# Supplementary Note: Sequence Variants of a Minibinder Against a Bacterial Tyrosine-Specific Protein Phosphatase Domain Protein

The target is a tyrosine-specific protein phosphatases domain-containing protein from Bacteria. All structures described here are computed models, and each variant's effect on binding is judged from those models and their interface scores, not from measurement.

Target sequence: MLLSTYQMPVLPGLDTPRDVYFALTDPAPLAGMAYPSWSPLWDNLYQAGLRHIVCLTADAFPYDPAPLRPLLATRLEDLLGQHRPKDPAAEGPKVLRAAAAVARAIAGGQGVVVHCAGGTGRTGTVLGCSLRLLGYPATEVVHWLDQLNHERGMGGWPEAAWQASVVEGIADGAAIRRPTRGGS

Starting binder sequence: DELEEAKEEFEIKLAFFEVYLEIYLEDLDDDDDSPDTLVISKEDIEAAKKALEEAREEYEKYMEEEEKQ

Folding the sequences together gives this model.
Amino acid sequence: MLLSTYQMPVLPGLDTPRDVYFALTDPAPLAGMAYPSWSPLWDNLYQAGLRHIVCLTADAFPYDPAPLRPLLATRLEDLLGQHRPKDPAAEGPKVLRAAAAVARAIAGGQGVVVHCAGGTGRTGTVLGCSLRLLGYPATEVVHWLDQLNHERGMGGWPEAAWQASVVEGIADGAAIRRPTRGGS
Amino acid sequence: DELEEAKEEFEIKLAFFEVYLEIYLEDLDDDDDSPDTLVISKEDIEAAKKALEEAREEYEKYMEEEEKQ
């Protein structure tokens, strides 16, 4: 399936793609957003098909996202004007672990929303790696995330060269696969 | 800087291999073979390892060239 063929869900009380943007809708919705600053949005996200949340601004959830389930919290470095993180060897595994958790949930039919502070740089990196693990090619993923973030009214994606490098560094055909039913 | 680019590529491939290996080993411990769970194959691990070895060799090449200053 081409990423450009998804249909944007309607979210009562939230503007898509500005407030919440969807990178994928099949087999489950995969979304990004800025830091959630107050509680009423959780029910609206749940009604849109989102079931899990990933927090990239802290190593523990500082809020109760119910009825969404906390999937993973891992602090990623905000690369404000930098080309790469201060410690890429420590940062890369954090991105990839988050992306693997996201990809597994999506492949299992459970929607996921990912956030950082602004919803663009760090969020886009985890979304990008997740899409790669779901089998989308690097060129399509990078162009798609850039397009989505322009449509949000942002400056596109990536915000730093390292972010694209991590997404591109996942080898073609290295997608995490569901177990084959029947094996042949 | 070619050395820094090679180091970055090596670090990315290392992270990729490490995470893939973690997922593979976790799946070996799991008796429940849920049809909704993504699976890493031995072939995926071997490909990730090969990519890591190639990136390491490239990084070592540039480190040796730097040392010859």

## E4W + E22L

The starting design serves as the first parent sequence. Both mutations lie in helix 1 of the binder and replace an acidic residue with a large nonpolar one. In the parent sequence, Glu4 makes only slight contact with the target's Arg84, while Glu22 forms a salt bridge with the target's Arg97.

Variant E4W + E22L is predicted to have far lower affinity than the parent sequence, which is retained. The model gives no dependable placement for either new side chain, so there are no contacts from which to explain the drop, and the two mutations cannot be separated.

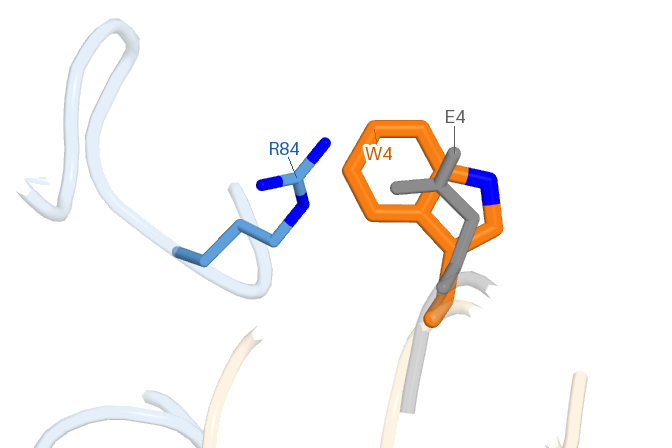
Close-up of E4W near the target's Arg84, with the old side chain in gray, the new one in orange and the target's residues in blue. Here and below, any dashes link polar atoms that lie close in one sampled model; the discussion ignores those that don't recur across predictions.

## E11L + A47L

Glu11, in helix 1, lightly touches the target's Pro88 and Ala89. Ala47, in helix 2, has no lasting contact with the target. Both positions receive leucine.

After E11L + A47L, the binder is expected to hold on to the target more tightly than the parent sequence does. Leu11 now packs against Ala89, and Leu47 makes slight contact with Gly173. A likely reason is that a nonpolar side chain suits Ala89 better than a charged one, although the separate contribution of A47L is unknown. Both mutations are carried forward into a new parent sequence.

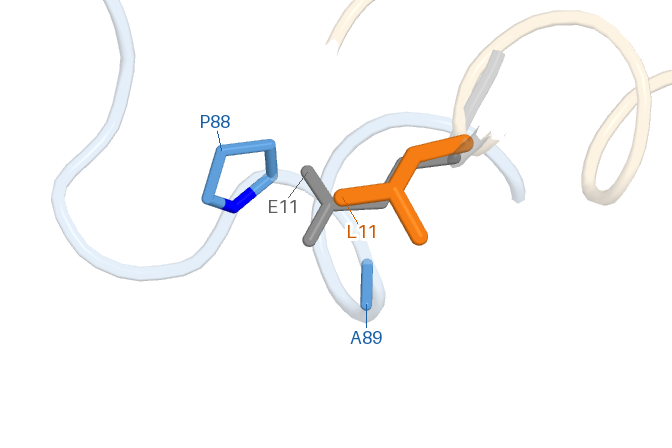
Close-up of E11L beside the target's Pro88 and Ala89.

## L38Y + V39S

These neighboring residues sit in the loop between the binder's helices. Leu38 packs on the target's Ala103, Arg104, Ala107, Ile176 and Arg177, and its backbone hydrogen-bonds to Arg104. Val39 pairs with Arg177, backbone to backbone.

In this binder, L38Y + V39S is not predicted to alter binding, and the parent sequence stays as it was. Tyr38 keeps the backbone hydrogen bond to Arg104, and its side chain gains one to the backbone of Ala107. It packs on Ala107, Gly108, Ile176, Arg177 and Arg178, while Ser39 retains the backbone pairing with Arg177. The broad contacts of the tyrosine probably make up for those lost with leucine.

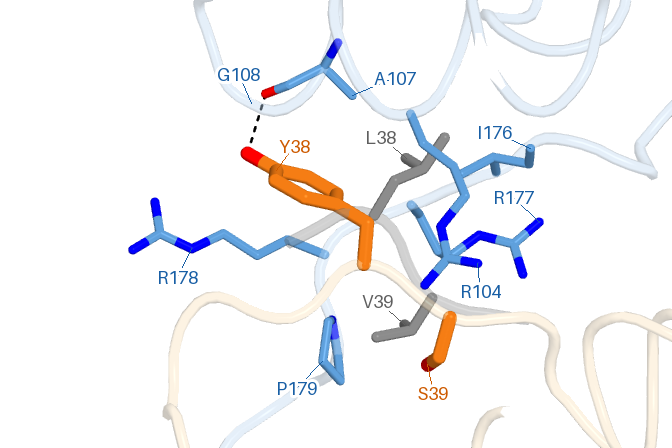
Close-up of L38Y + V39S, with the target's Arg104, Ala107, Gly108, Ile176, Arg177, Arg178 and Pro179.

## I12L + L47V

Ile12, in helix 1, packs on the target's Ser165 and Val166. Leu47, in helix 2, only grazes Gly173. Both mutations exchange one aliphatic side chain for another.

Variant I12L + L47V is predicted to have much lower affinity than the parent sequence, which is kept. Leu12 still packs on Val166 but no longer on Ser165. Val47 packs on Gly173 and Ala174, and the binder's Asp44 gains a salt bridge with Arg177. Against this, Glu8 loses its packing on Trp162 and its hydrogen bond with Ser165, and Ala15 loses its packing on Gly92. Because these losses fall in the same helix as position 12, the different shape of leucine may be the cause, but the paired design leaves this open.

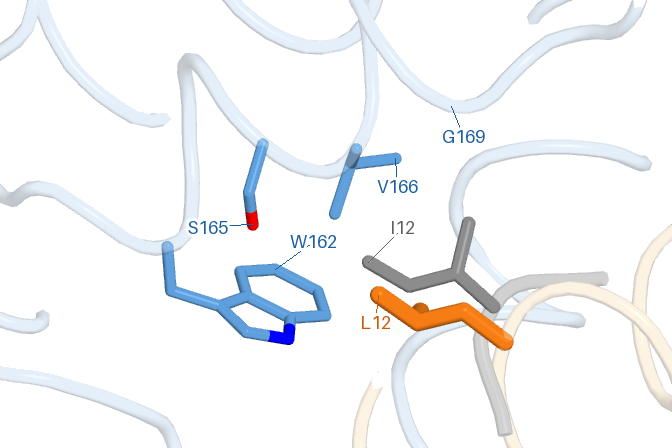
Close-up of I12L, with the target's Trp162, Ser165, Val166 and Gly169.

## P35Q + L47E

Pro35 lies in the loop and has no steady contact with the target. Leu47 touches Gly173 lightly. The variant places a polar residue at the first position and an acidic one at the second.

After P35Q + L47E, the binder is expected to hold on to the target about as tightly as the parent sequence does, and neither mutation is adopted. Gln35 also lacks a steady contact, and Glu47 still only brushes Gly173. With so little contact at either position, side-chain polarity probably matters little there.

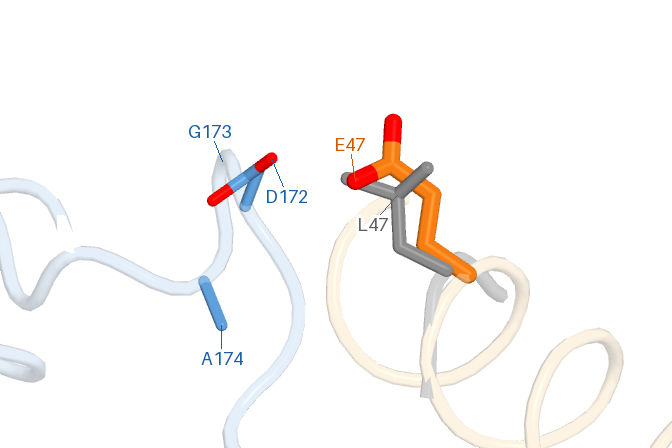
Close-up of L47E near the target's Asp172, Gly173 and Ala174.

## I12P + E22L

Position 12 is changed again, this time to proline, in the middle of helix 1. The parent's Ile12 packs on Ser165 and Val166 of the target. Glu22, farther along the same helix, forms its salt bridge with Arg97 and is replaced by leucine.

In this binder, I12P + E22L is predicted to reduce binding severely, and the parent sequence remains in place. Neither new residue has a trustworthy modelled position. Proline fits poorly inside a helix, so I12P may disturb the segment that carries much of the interface, though E22L could also contribute.

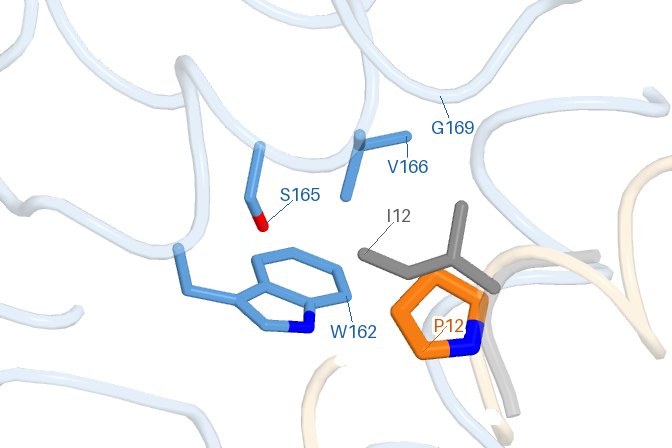
Close-up of I12P, with the target's Trp162, Ser165, Val166 and Gly169.

## D27Y + D44E

Asp27, in helix 1, forms a salt bridge with the target's Arg104. Asp44, in helix 2, lightly touches Gly173, Ala174 and Ala175. The first mutation removes a negative charge, and the second preserves one on a longer side chain.

Variant D27Y + D44E is predicted to have far lower affinity than the parent sequence, which is retained. Tyr27 finds no steady contact. Glu44 makes only slight contact with Gly173, Ala175 and Arg177, and the hydrogen bond between Glu8 and Ser165 disappears. Loss of the charge pairing with Arg104 is a plausible reason, although D44E cannot be excluded.

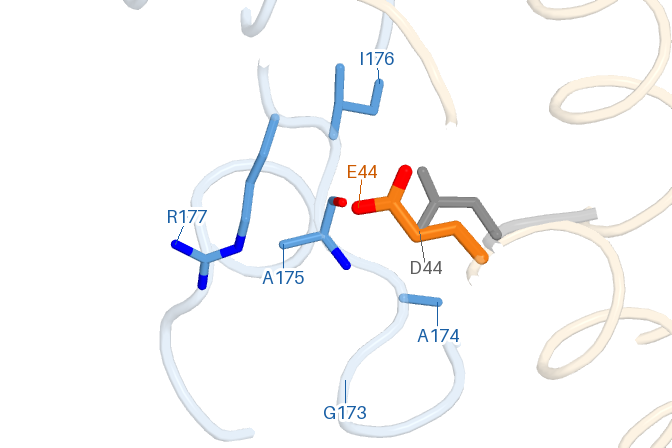
Close-up of D44E, with the target's Gly173, Ala174, Ala175, Ile176 and Arg177.

## E8R + L38V

Glu8, in helix 1, forms a salt bridge with the target's Arg84, packs on Trp162 and hydrogen-bonds with Ser165. Leu38, in the loop, packs on Ala103, Arg104, Ala107, Ile176 and Arg177. The variant reverses the charge at position 8 and shortens the side chain at position 38.

After E8R + L38V, the binder is expected to hold on to the target far more loosely than the parent sequence does, and the parent is unchanged. Neither new side chain is placed reliably. An arginine at position 8 would probably be repelled by Arg84, but the contribution of L38V is not isolated.

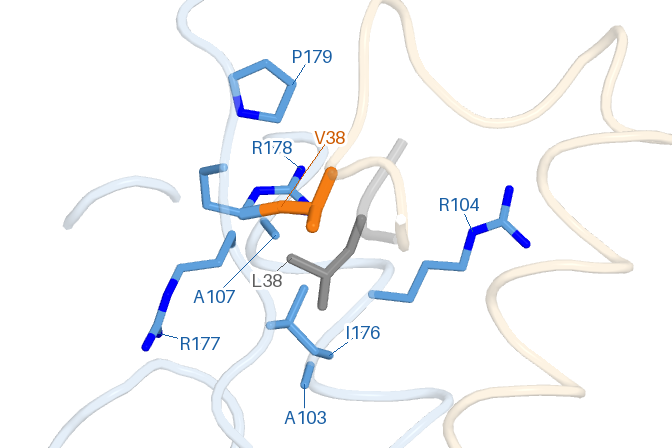
Close-up of L38V, with the target's Ala103, Arg104, Ala107, Ile176, Arg177, Arg178 and Pro179.

## I12W + D44Y

Both mutations introduce large aromatic side chains. Ile12 packs on Ser165 and Val166 of the target, and Asp44 makes slight contacts with Gly173, Ala174 and Ala175.

In this binder, I12W + D44Y is predicted to reduce binding greatly, so the parent sequence is kept. The new residues do make contacts: Trp12 packs on Pro88, Gly92, Trp162 and Val166, while Tyr44 packs on Ala171 and Ala174 and its side chain hydrogen-bonds to the backbone of Ala171. However, Glu8 loses its contacts with Trp162 and Ser165, and Lys13 loses its side-chain hydrogen bond to the backbone of Gly169. The bulk of tryptophan may displace these neighbors, although D44Y is changed at the same time.

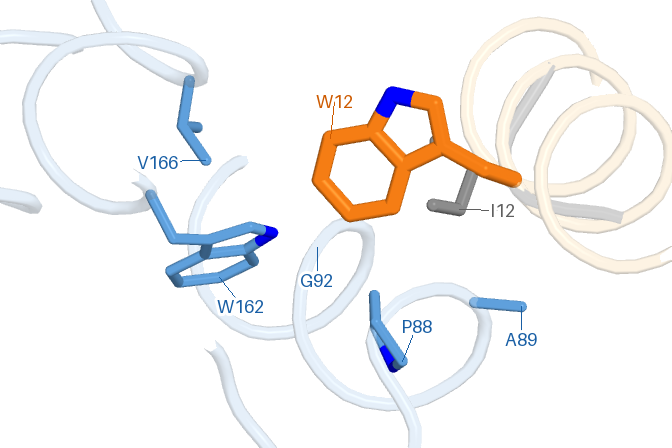
Close-up of I12W, with the old binder laid onto the new pose and the target's Pro88, Ala89, Gly92, Trp162 and Val166 shown.

## I12L + L38K

I12L appears again with a different partner. Ile12 packs on Ser165 and Val166, and Leu38 packs on a group of target residues that includes Arg104, Ile176 and Arg177. The second mutation gives position 38 a positive charge.

Variant I12L + L38K is predicted to have much lower affinity than the parent sequence, which carries on. The modelled pose shifts. Leu12 only grazes Pro88 and Gly92, and Lys38 has no steady contact. Tyr20 gains packing on Leu96, and Val39 on Ala103 and Arg104, but Glu8 again loses Trp162 and Ser165, and Ala15 loses Gly92. Lysine is probably a poor match for a surface containing Arg104 and Arg177, though I12L may account for part of the effect.

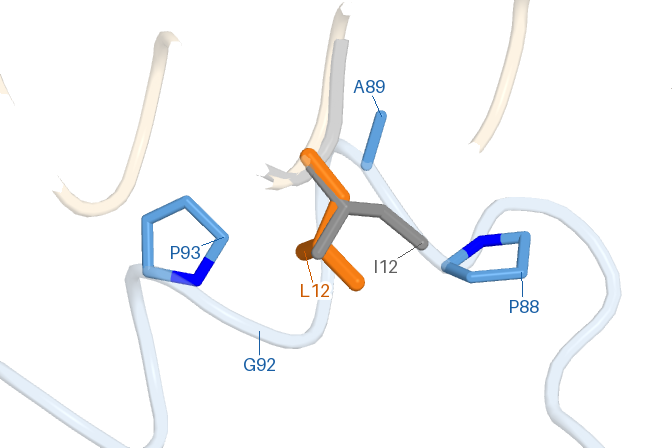
Close-up of I12L, with the old binder laid onto the new pose and the target's Pro88, Ala89, Gly92 and Pro93 shown.

## Y20F + P35L

Tyr20, in helix 1, packs on the target's Leu133 and Ala174, and its side chain hydrogen-bonds to the backbone of Ala174. Pro35, in the loop, has no steady contact. Y20F removes only a hydroxyl group, and P35L replaces proline with a flexible nonpolar residue.

After Y20F + P35L, the binder is expected to hold on to the target more tightly than the parent sequence does. Phe20 gives up the hydrogen bond but packs on Leu133, Ala174 and Ile176. Phe16 gains packing on Ala171, Val39 gains packing on Arg104, and the side chain of Asp44 hydrogen-bonds to the backbone of Ala175. The fully nonpolar ring probably suits these nonpolar target residues. Leu35 still has no steady contact, so any contribution from it is unexplained. Both mutations enter the new parent sequence.

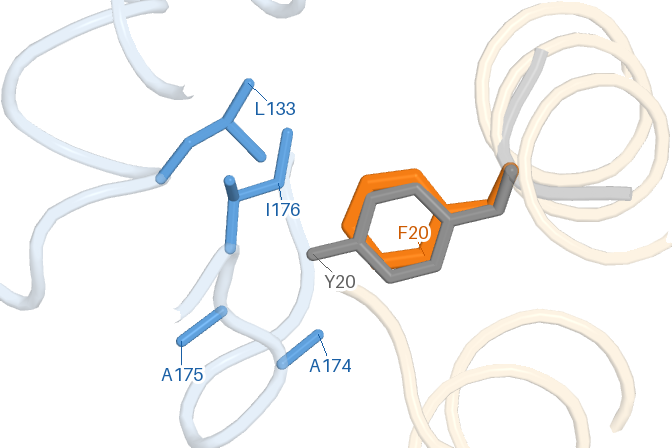
Close-up of Y20F, with the target's Leu133, Ala174, Ala175 and Ile176.

## D36Y + I40P

Both positions are in the loop. Asp36 lightly touches the target's Arg181 and Gly182, and Ile40 packs on Ile176.

In this binder, D36Y + I40P is predicted to reduce binding, and the parent sequence is retained. Tyr36 has no steady contact, and Pro40 only skims Ala175 and Ile176. The salt bridge between Asp27 and Arg104 is lost, as is the packing of Val39 on Arg104 and Ile176. Proline probably covers Ile176 less well than isoleucine does, but the two mutations are not resolved.

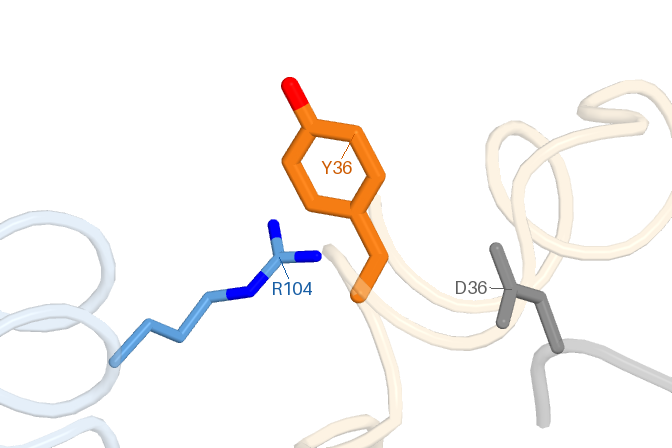
Close-up of D36Y, with the old binder laid onto the new pose and the target's Arg104 shown.

## E4Q + K7E

Glu4 and Lys7 lie near the start of helix 1, and neither has a steady contact with the target in the parent sequence. One mutation removes a negative charge, and the other reverses a positive one.

Variant E4Q + K7E is predicted to match the affinity of the parent sequence, which stays as it was. Gln4 packs on Arg84, while Glu7 remains without contact. Leu11 gains packing on Ala89 and Phe20 on Ala175, but Glu8 loses its hydrogen bond with Ser165. These small gains and the loss may offset one another.

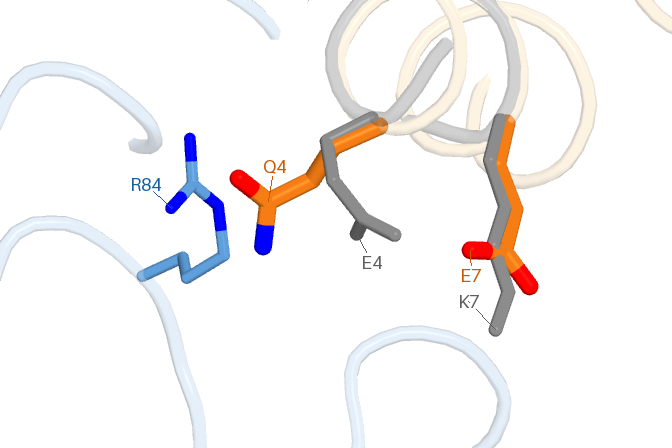
Close-up of E4Q + K7E near the target's Arg84.

## E22N + L35V

Glu22 forms the salt bridge with the target's Arg97, and Leu35 has no steady contact. The variant replaces the acid with a neutral polar residue and trims the loop side chain.

After E22N + L35V, the binder is expected to hold on to the target about as tightly as the parent sequence does, and neither mutation is adopted. Asn22 and Val35 both lack steady contacts, while Leu11 gains packing on Ala89. The salt bridge with Arg97 therefore seems to add little to the predicted binding.

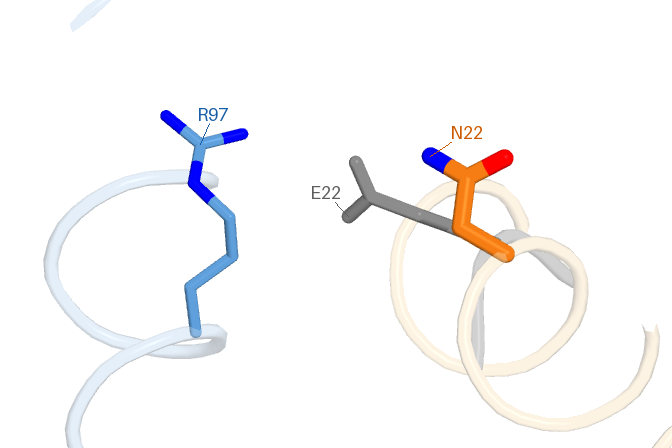
Close-up of E22N near the target's Arg97.

## L11F + I40V

Leu11 lightly touches the target's Pro88 and Ala89, and Ile40 packs on Ile176. The first mutation enlarges a nonpolar side chain, and the second shortens one.

In this binder, L11F + I40V is predicted to reduce binding, leaving the parent sequence in place. Phe11 packs on Ala89 and Phe20 gains packing on Ala175, but Val40 only grazes Ile176. The smaller valine probably covers Ile176 less well, although L11F may also play a part.

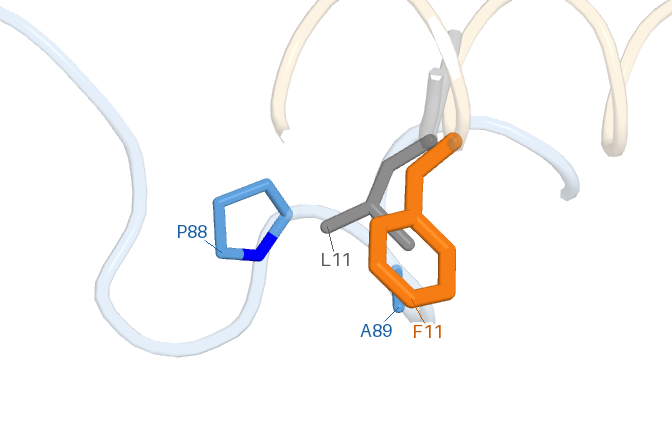
Close-up of L11F beside the target's Pro88 and Ala89.

## Resulting Design

The overall best is the parent sequence formed by Y20F + P35L. It carries E11L, A47L, Y20F and P35L relative to the starting design, and its predicted binding is far better.

Final binder sequence: DELEEAKEEFLIKLAFFEVFLEIYLEDLDDDDDSLDTLVISKEDIELAKKALEEAREEYEKYMEEEEKQ

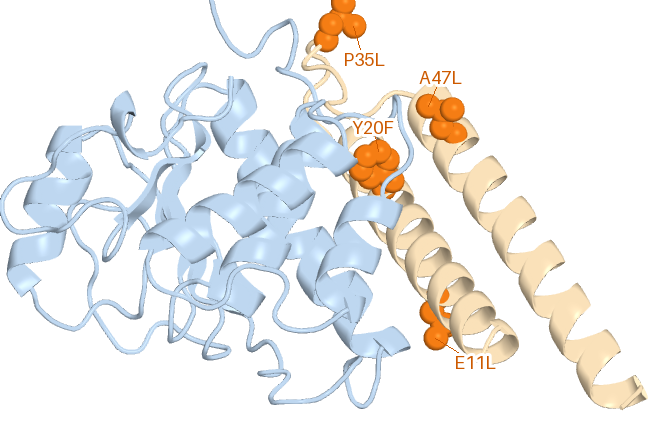
The whole final complex, with the target in pale blue, the binder in pale orange and the side chains that differ from the starting design as orange spheres.

## What This Target Wants From a Binder

The predictions favor a nonpolar face on helix 1, flanked by well-placed acids. Ala15, Phe16, Val19 and Phe20 pack along the target from Gly92 to Arg97 and around Leu133 and Ala174. Phenylalanine is the favored residue at position 20. Position 12 favors isoleucine against Ser165 and Val166: leucine, proline and tryptophan all appear in much weaker variants, though always beside a second mutation. Position 11 favors leucine over glutamate, and phenylalanine shows no clear advantage.

Among the charged positions, Glu8 opposite Arg84 and Asp27 opposite Arg104 appear worth keeping, although each was replaced only in a pair. Glu22 seems less critical, since asparagine is tolerated there; leucine appears only in much weaker pairs.

In the loop, position 40 favors isoleucine against Ile176, as both proline and valine accompany weaker predictions. Position 38 accepts leucine or tyrosine, whereas valine and lysine occur only in much weaker pairs. Position 39 keeps its backbone pairing with Arg177 even as serine. Positions 7, 35 and 47 touch the target little and tolerate at least some changes in polarity.

What to avoid, as far as the predictions show, is proline within helix 1, added positive charge facing the target's arginines, and oversized side chains at position 12 that gain contacts of their own while neighboring ones are lost.